Tuning a nanobody against a cyanobacterial ferredoxin

The target is a 2Fe-2S ferredoxin from Cyanophyceae: MASSYQVRLYNQAEGIDKTFEVPDATSILETAEEQGMELPYSCRQGICSTCTVKTILQGRGYANEGEVDQSEGSALSEEQIAQGYVLICIAHPLSNCVFETHKEVEVLN

The starting nanobody, numbered sequentially rather than by an antibody scheme: DVQLQESGGGLVQAGGSLRLSCAASGSGFSFQSMGWWRQAPGKEREFVARIDFLGGTDLADSVKGRFTISIDSAENTLALQMNRLKPEDTAVYYCFAVLRSRYWGQGTQVTVSS

In silico complex, binder last:
């Protein structure tokens, strides 16, 4: 059964606050671009970190929120994924999600 | 690959308590989140509770105030304390964990009799 989830992309410094539905078969980045958004990307294959965003977890009240399938990507370590970093060029939501965009700098070494 | 193993299910009278555990093993040790879903016969699975890496928790409205979720991060062991159980809580309870994708356990049966 195909599902879709509400995804909110937020970044105050970049003037971004937009919410849209992402089908589970479409990447978050691709859907955002269909909405006219311009977001960072390079490889689109999950092997670089340019498209990194960070899950905003609000604790109580966020049932099933913030979870993604990003198994197609390799650029983030398991620790970074556990801390809520997401490669939106290949990620598919598993729940409603809220992300802060433009987070590559936080995962660079 | 991640392996999840639930334990602690069983039969309990209404008003009683059970504590479920979920042990994680495999190549990944850090999870974005862990939690529980349940599925009663003939119903769609439903979310029960989640805890994230930072200790933030979410619980379904139907279990708030009765269930508590916790994690021992050193052992990757998840617990669900279920108090004041009702017959409506009867279900198979599945542990899940999210890393690169969502992983599921095999499920543990909880039966609450009146």
């Amino acid at each position: 059964m195909a599902s879709s989830y509400q995804v909110r992309l937020y970044n105050q410094a970049e003037g971004i606050d937009k919410t849209f539905e992402v089908p589970d078969a479409t990447s978050i980045l691709e859907t955002a671009e269909e909405q006219g958004m311009e977001l960072p990307y390079s490889c689109r294959q999950g092997i670089c970190s340019t498209c990194t965003v960070k899950t905003i977890l609000q604790g109580r009240g966020y049932a099933n929120e913030g979870e993604v399938d990003q198994s197609e990507g390799s650029a983030l370590s398991e620790e970074q994924i556990a801390q809520g970093y997401v490669l939106i060029c290949i990620a598919h939501p598993l729940s409603n999600c809220v992300f802060e965009t433009h987070k590559e700098v936080e995962v660079l070494n | 690959d991640v392996q999840l193993q639930e334990s602690g299910g069983g039969l309990v009278q209404a008003g009683g308590s059970l504590r479920l555990s979920c042990a994680a093993s495999g190549s990944g040790f850090s999870f974005q989140s862990m939690g529980w879903w349940r599925q009663a016969p003939g119903k769609e699975r439903e979310f029960v509770a989640r805890i994230d890496f930072l200790g933030g928790t979410d619980l379904a409205d139907s279990v708030k105030g009765r269930f508590t979720i916790s994690i021992d991060s050193a052992e990757n062991t998840l617990a669900l304390q279920m108090n004041r159980l009702k017959p409506e809580d009867t279900a198979v309870y599945y542990c899940f964990a999210v890393l690169r994708s969502r992983y599921w356990g095999q499920g543990t049966q909880v039966t609450v009799s009146s």

Every structure and effect described here is a computed prediction, and no binding has been measured.

The first variant pairs Ser27→Asp with Gln32→Leu, both in CDR1, and is expected to hurt binding. Neither it nor the starting design settles into a reliable position on the target, so there are no contacts to explain the loss. The starting design remains the parent, the best design so far, on which each new variant is built.

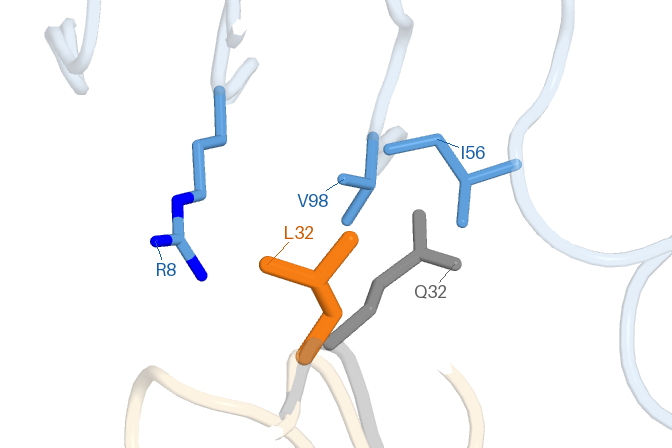
Gln32→Leu with target Arg8, Ile56 and Val98, the old binder overlaid on the new pose; close-ups show the old side chain in gray, the new in orange and target residues in blue. Throughout, dashed lines are the polar contacts of just the one model drawn; a bond that most other predictions lack is treated as absent in the text.

With Arg50→Phe and Asp52→Asn in CDR2, predicted binding is reduced. Two charged side chains become neutral, but the binder's placement is still uncertain and the effect cannot be assigned to either.

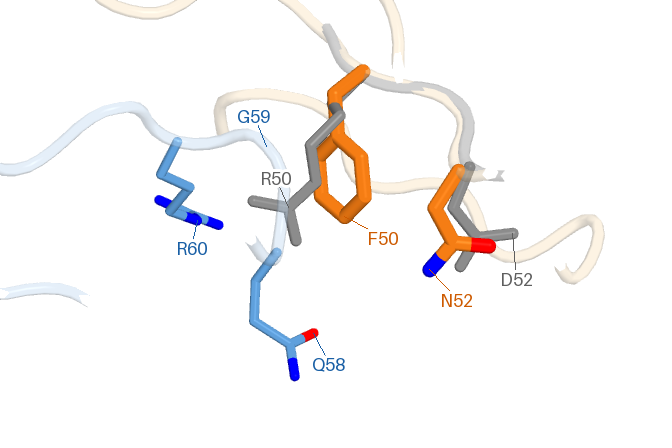
Arg50→Phe and Asp52→Asn with target Gln58, Gly59 and Arg60, the old binder overlaid on the new pose.

Ser101→Arg in CDR3 is expected to enhance affinity greatly. The nanobody now takes up a well-defined pose, with the new arginine resting against target Ser71. That contact alone hardly explains so large a change. This face of the ferredoxin is rich in acidic residues, so the added positive charge may also favor docking there. This variant becomes the parent.

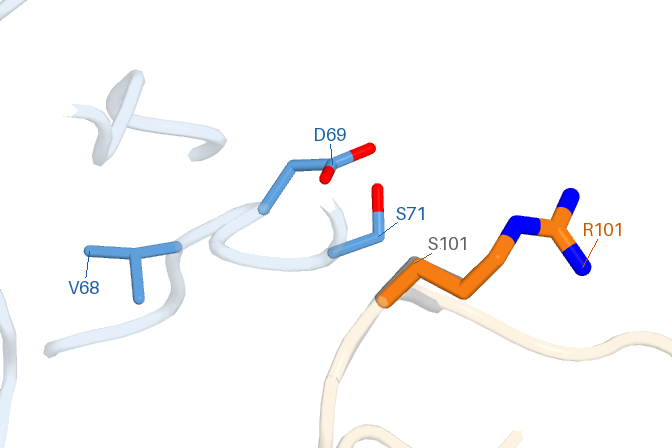
Ser101→Arg with target Val68, Asp69 and Ser71.

Combining Ser27→Arg in CDR1 with Leu99→Arg in CDR3 gives a large predicted loss. In the parent, Ser27 only grazes target Glu78, while Leu99 lies against Glu78, Ile81 and Ala82 on a target helix. The variant has no dependable pose, so extra positive charge is evidently not enough. Giving up leucine's nonpolar contact is a plausible cause, though Arg27 may contribute.

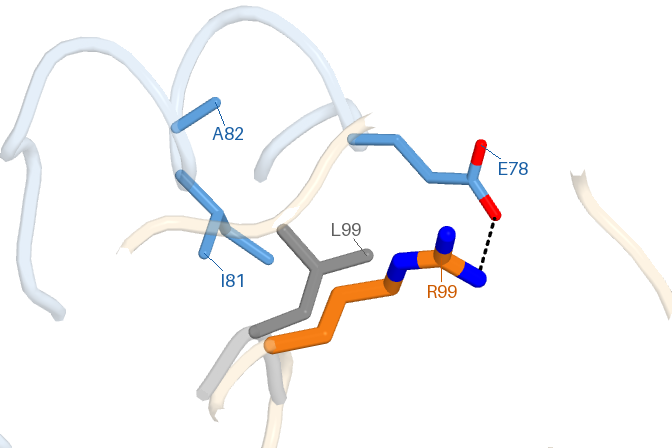
Leu99→Arg with target Glu78, Ile81 and Ala82.

Ser30→Asn in CDR1, together with Leu99→Lys, is predicted to impair binding severely. The parent's Ser30 brushes target Glu79 and Ala82, so it has little contact to lose, whereas lysine again brings a charge to the nonpolar spot beside target Ile81. The pose becomes uncertain, and suspicion falls on position 99 without proof.

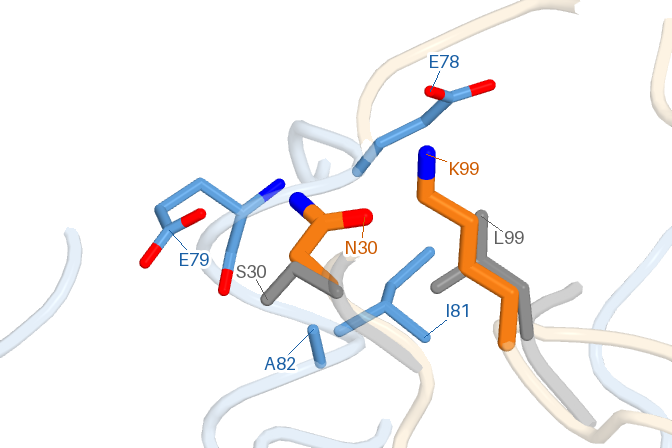
Leu99→Lys and Ser30→Asn with target Glu78, Glu79, Ile81 and Ala82, the variant overlaid on the parent's pose.

For Phe53→Trp in CDR2 plus Arg101→Tyr, predicted binding is sharply reduced. Phe53 had been nestled against target Leu57, Gln83 and Gly84, and Arg101 against target Ser71, but the variant cannot be placed with confidence. Tryptophan may be too broad for that site, and tyrosine removes the charge that arrived with the pose. Either could be responsible.

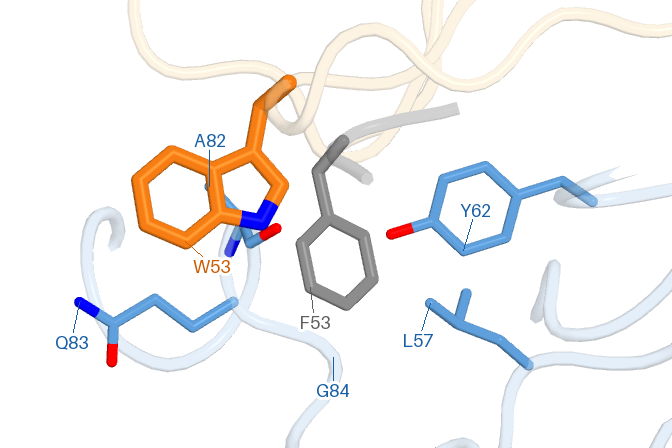
Phe53→Trp with target Leu57, Tyr62, Ala82, Gln83 and Gly84.

Phe31→Tyr in CDR1 and Val98→Ile in CDR3 are together expected to hurt a great deal. In the parent, Phe31 just reaches target Ala82 and Val98 sits against target Glu67. The substitutions add only a hydroxyl and one carbon, yet the defined pose disappears. Space around position 98 may be tight, although this pair cannot establish that.

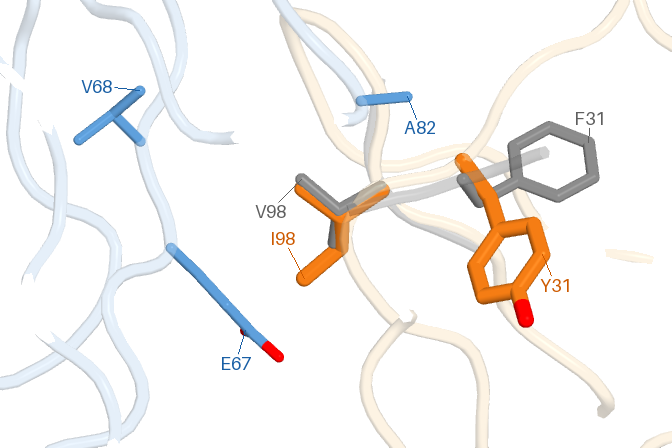
Val98→Ile and Phe31→Tyr with target Glu67, Val68 and Ala82, the variant overlaid on the parent's pose.

A variant with Asp58→Gly in CDR2 and Leu99→Phe shows a steep predicted loss. The binder's Asp58 lies near target Glu65, so removing it should ease a repulsion, but no reliable pose survives. Phenylalanine keeps position 99 nonpolar, yet its flat ring may fit the target helix less well than branched leucine. Glycine could also loosen the binder's backbone.

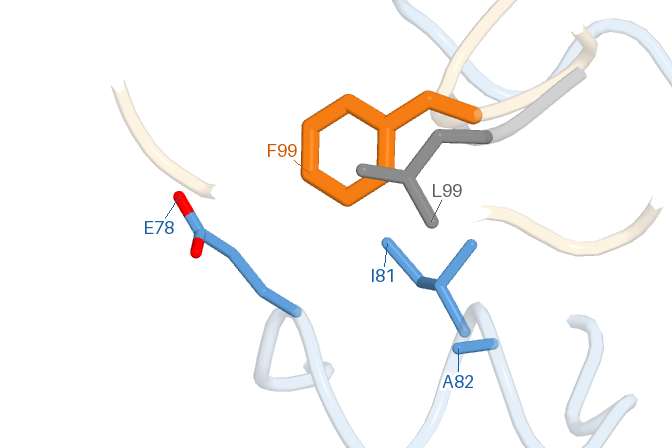
Leu99→Phe with target Glu78, Ile81 and Ala82.

Asp52→Asn with Leu54→Glu, both in CDR2, is expected to help. Asp52 made only glancing contact with target Leu57, while Asn52 settles against it, and Glu54 keeps the contact that leucine made with the same residue. Elsewhere, the binder's Ser33 now meets target Glu67, and its Arg50 gains a salt bridge to target Glu65.

A neutral amide is probably easier than a carboxylate to tuck beside a leucine, and glutamate's longer stem can touch a nonpolar surface while its tip stays in water. Neither substitution is tested alone, so the credit is shared, and both pass into the new parent.

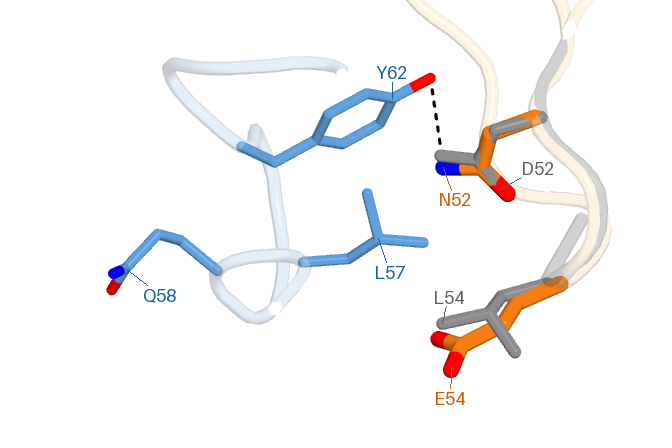
Asp52→Asn and Leu54→Glu with target Leu57, Gln58 and Tyr62.

On this parent, Leu99→Arg alone is expected to reduce affinity. The pose holds, and arginine even forms a salt bridge with target Glu78, but leucine's contacts with target Ile81 and Ala82 are gone. An exposed ion pair competes with water and often yields little, so it seems a poor trade for nonpolar packing against the helix.

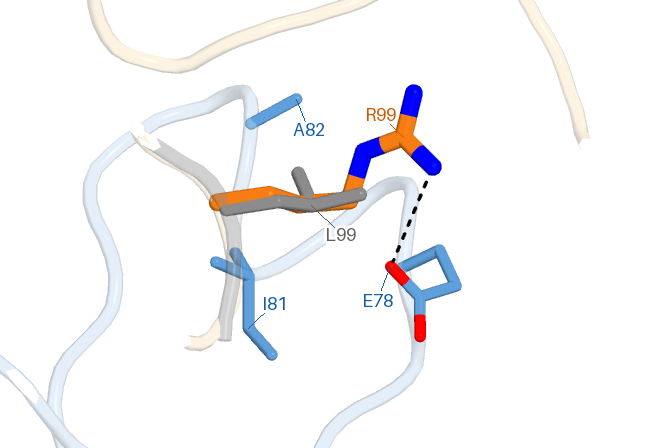
Leu99→Arg with target Glu78, Ile81 and Ala82.

Arg50→Tyr is predicted to impair binding heavily. The parent's Arg50 leans on target Glu65 and forms salt bridges with both Glu65 and Glu67. Tyrosine has no charge to offer them, and the pose is no longer dependable. This single substitution suggests that pairing with the two glutamates helps anchor the nanobody.

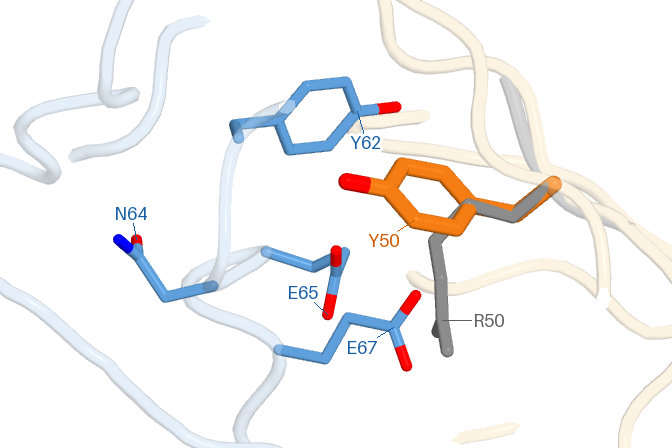
Arg50→Tyr with target Tyr62, Asn64, Glu65 and Glu67, the variant overlaid on the parent's pose.

With Ser30→Val and Arg101→Tyr, predicted binding is reduced. Valine skims target Ala82 just as serine did. Tyr101 keeps the contact with target Ser71 and adds one with Asp69, while the binder's Ser33 slips off target Glu67. The wider contact at 101 may fail to replace a positive charge near an acidic loop, though valine's share is unknown.

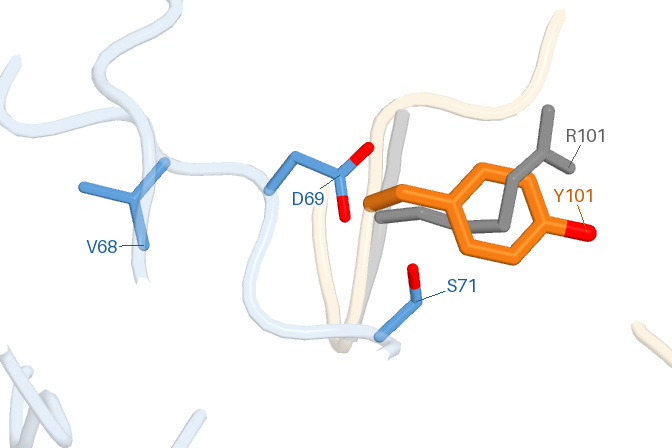
Arg101→Tyr with target Val68, Asp69 and Ser71.

Phe53→Tyr and Arg100→Tyr, the latter in CDR3, bring a predicted loss. Tyr53 gains a hydrogen bond to the backbone of target Gln83 but loses phenylalanine's contacts with target Thr55 and Ala82. Tyr100 keeps the backbone-to-backbone hydrogen bonds with target Gln70 and Ser71, still lies against Ser71 and Ile81, and also reaches Glu78. It lacks arginine's hydrogen bonds to the backbone of target Gly73 and Leu76, however.

Arginine's tip can donate to several carbonyl oxygens at once, which one hydroxyl cannot match. Either substitution may carry the cost, and new contacts from the binder's Gln32 to target Ala82 and from its Arg101 to target Asp69 do not make up for it.

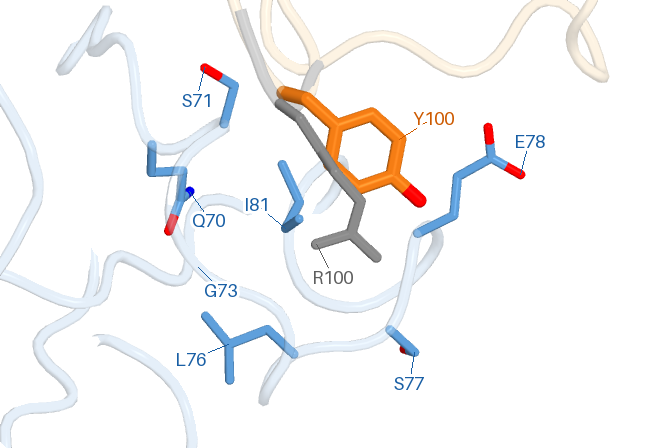
Arg100→Tyr with target Gln70, Ser71, Gly73, Leu76, Ser77, Glu78 and Ile81.

Val98→Phe is expected to reduce affinity drastically. Valine fits against target Glu67, and with the much larger ring the nanobody has no clear placement. Together with the earlier variant containing Ile98, this points to a site with little room beyond a valine.

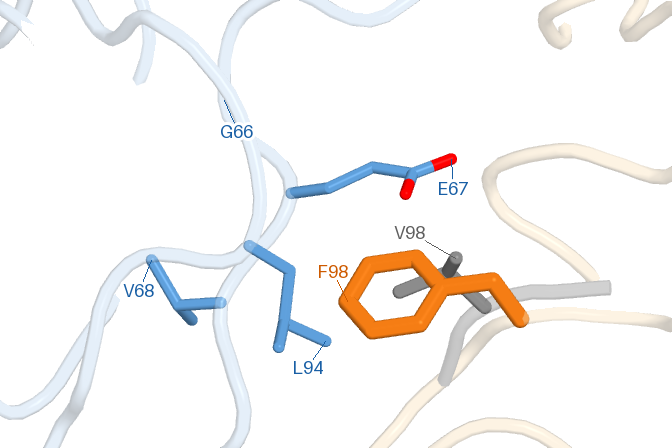
Val98→Phe with target Gly66, Glu67, Val68 and Leu94.

Pairing Gln32→Met with Phe53→Trp produces a large predicted loss. Gln32 had hydrogen-bonded to the backbone of target Glu65, whereas methionine makes no lasting contact. Phe53 had spanned target Thr55, Leu57, Ala82, Gln83 and Gly84, and tryptophan retains only Ala82.

The whole binder shifts. Its Phe31 moves onto target Glu78, Glu79 and Ala82, but its Arg50 leaves target Glu65 and its Ser33 leaves target Glu67. A lost hydrogen bond, an oversized ring or both could be pulling it away from those glutamates.

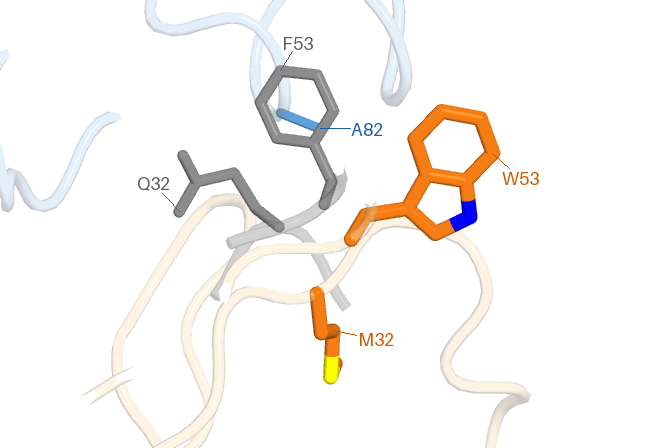
Phe53→Trp and Gln32→Met with target Ala82, the old binder overlaid on the new pose.

Phe53→Arg with Gly56→Pro, both in CDR2, is expected to hurt. Arg53 finds a salt bridge with target Glu79 but keeps only Ala82 from phenylalanine's patch. Pro56 touches target Gln58, where glycine had no stable partner. Meanwhile the binder's Gln32 loses its hydrogen bond to target Glu65, and its Ser33 and Glu54 part from target Glu67 and Leu57, respectively. As at position 99, an ion pair seems a weak replacement for packing, though proline may also distort the loop.

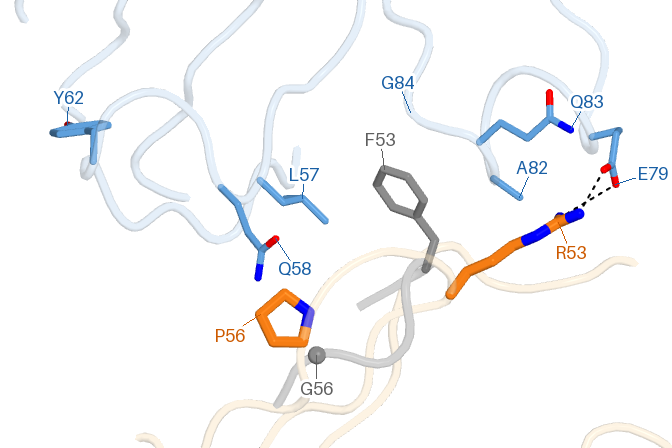
Phe53→Arg and Gly56→Pro with target Leu57, Gln58, Tyr62, Glu79, Ala82, Gln83 and Gly84.

With Gln32→Tyr in CDR1 and Phe96→Tyr at the base of CDR3, predicted binding is improved. Glutamine offered only its hydrogen bond to the backbone of target Glu65. Tyr32 bonds to the backbone of both Glu65 and Gly66, and lies against target Thr55, Glu65, Gly66, Glu67 and Gly84. Phe96 scarcely reached target Glu67, while Tyr96 presses against it and forms a hydrogen bond.

Glycines leave the target's backbone exposed, which probably suits a flat ring with a polar tip, and a hydroxyl is a natural partner for glutamate. The binder's Ser33 no longer packs against target Glu67, and its Phe53 loses target Thr55. The two tyrosines cannot be credited separately, and both carry forward into the new parent.

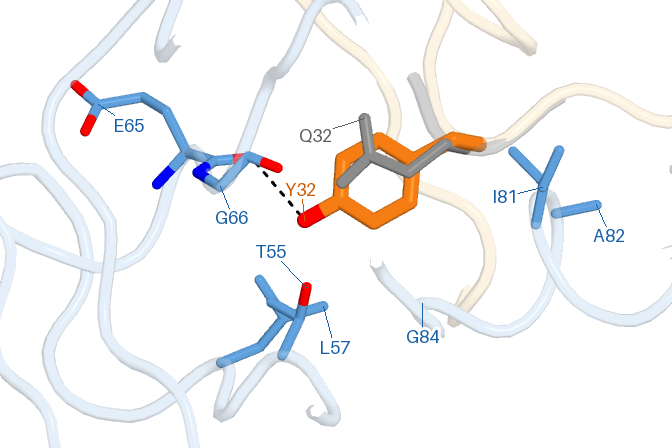
Gln32→Tyr with target Thr55, Leu57, Glu65, Gly66, Ile81, Ala82 and Gly84.

Ser30→Tyr with Thr57→Ile in CDR2 leaves predicted binding essentially unchanged. Tyr30 trades serine's faint contact with target Ala82 for a firmer one with Glu79. Ile57 loses threonine's light touch on target Arg60, and the binder's Asn52 comes off target Leu57. These changes may be minor or may cancel, and the parent is retained.

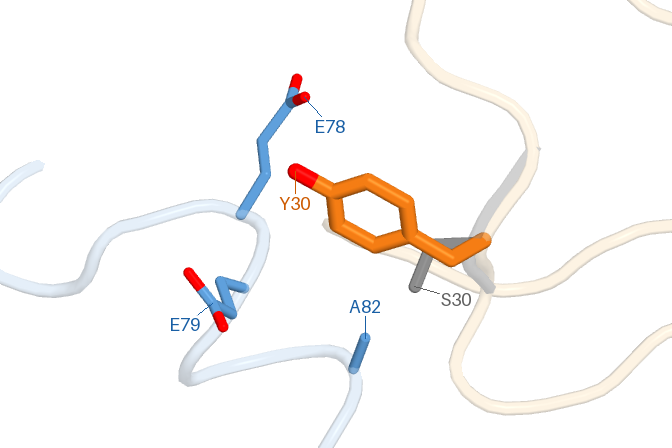
Ser30→Tyr with target Glu78, Glu79 and Ala82.

The best design overall therefore carries Gln32→Tyr, Asp52→Asn, Leu54→Glu, Phe96→Tyr and Ser101→Arg. It has a confidently modelled interface and is predicted to bind far better than the starting nanobody.

Its sequence is: DVQLQESGGGLVQAGGSLRLSCAASGSGFSFYSMGWWRQAPGKEREFVARINFEGGTDLADSVKGRFTISIDSAENTLALQMNRLKPEDTAVYYCYAVLRRRYWGQGTQVTVSS

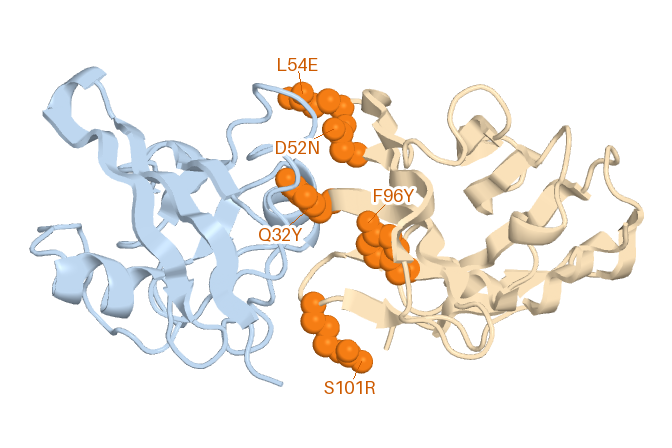
The final complex, with the target in pale blue, the binder in pale orange and the side chains that differ from the start as orange spheres.

The predictions favor a binder that meets the target's Glu65–Glu67 loop with charge and hydrogen bonds. Arg50 pairs with both glutamates, Tyr32 lies along the backbone, Tyr96 and Ser33 hydrogen-bond to Glu67, and a compact Val98 fits beside it. Further along, the target's Gln70–Leu76 stretch appears to suit arginines, with the binder's Arg100 bonding to its backbone and Arg101 resting on Ser71.

Packing supplies the rest. The predictions favor leucine at binder position 99 against target Glu78, Ile81 and Ala82, and phenylalanine at 53 between target Leu57 and the Ala82–Gly84 segment, with Asn52 and Glu54 also on Leu57. The single substitutions argue against losing the charge at 50, putting a large ring at 98, or swapping the packing at 99 for a salt bridge. Paired substitutions add more tentative warnings against replacing Phe53, Arg100 or Arg101. Acidic as this target is, the predictions favor positive charge only where it does not displace a well-fitted nonpolar side chain.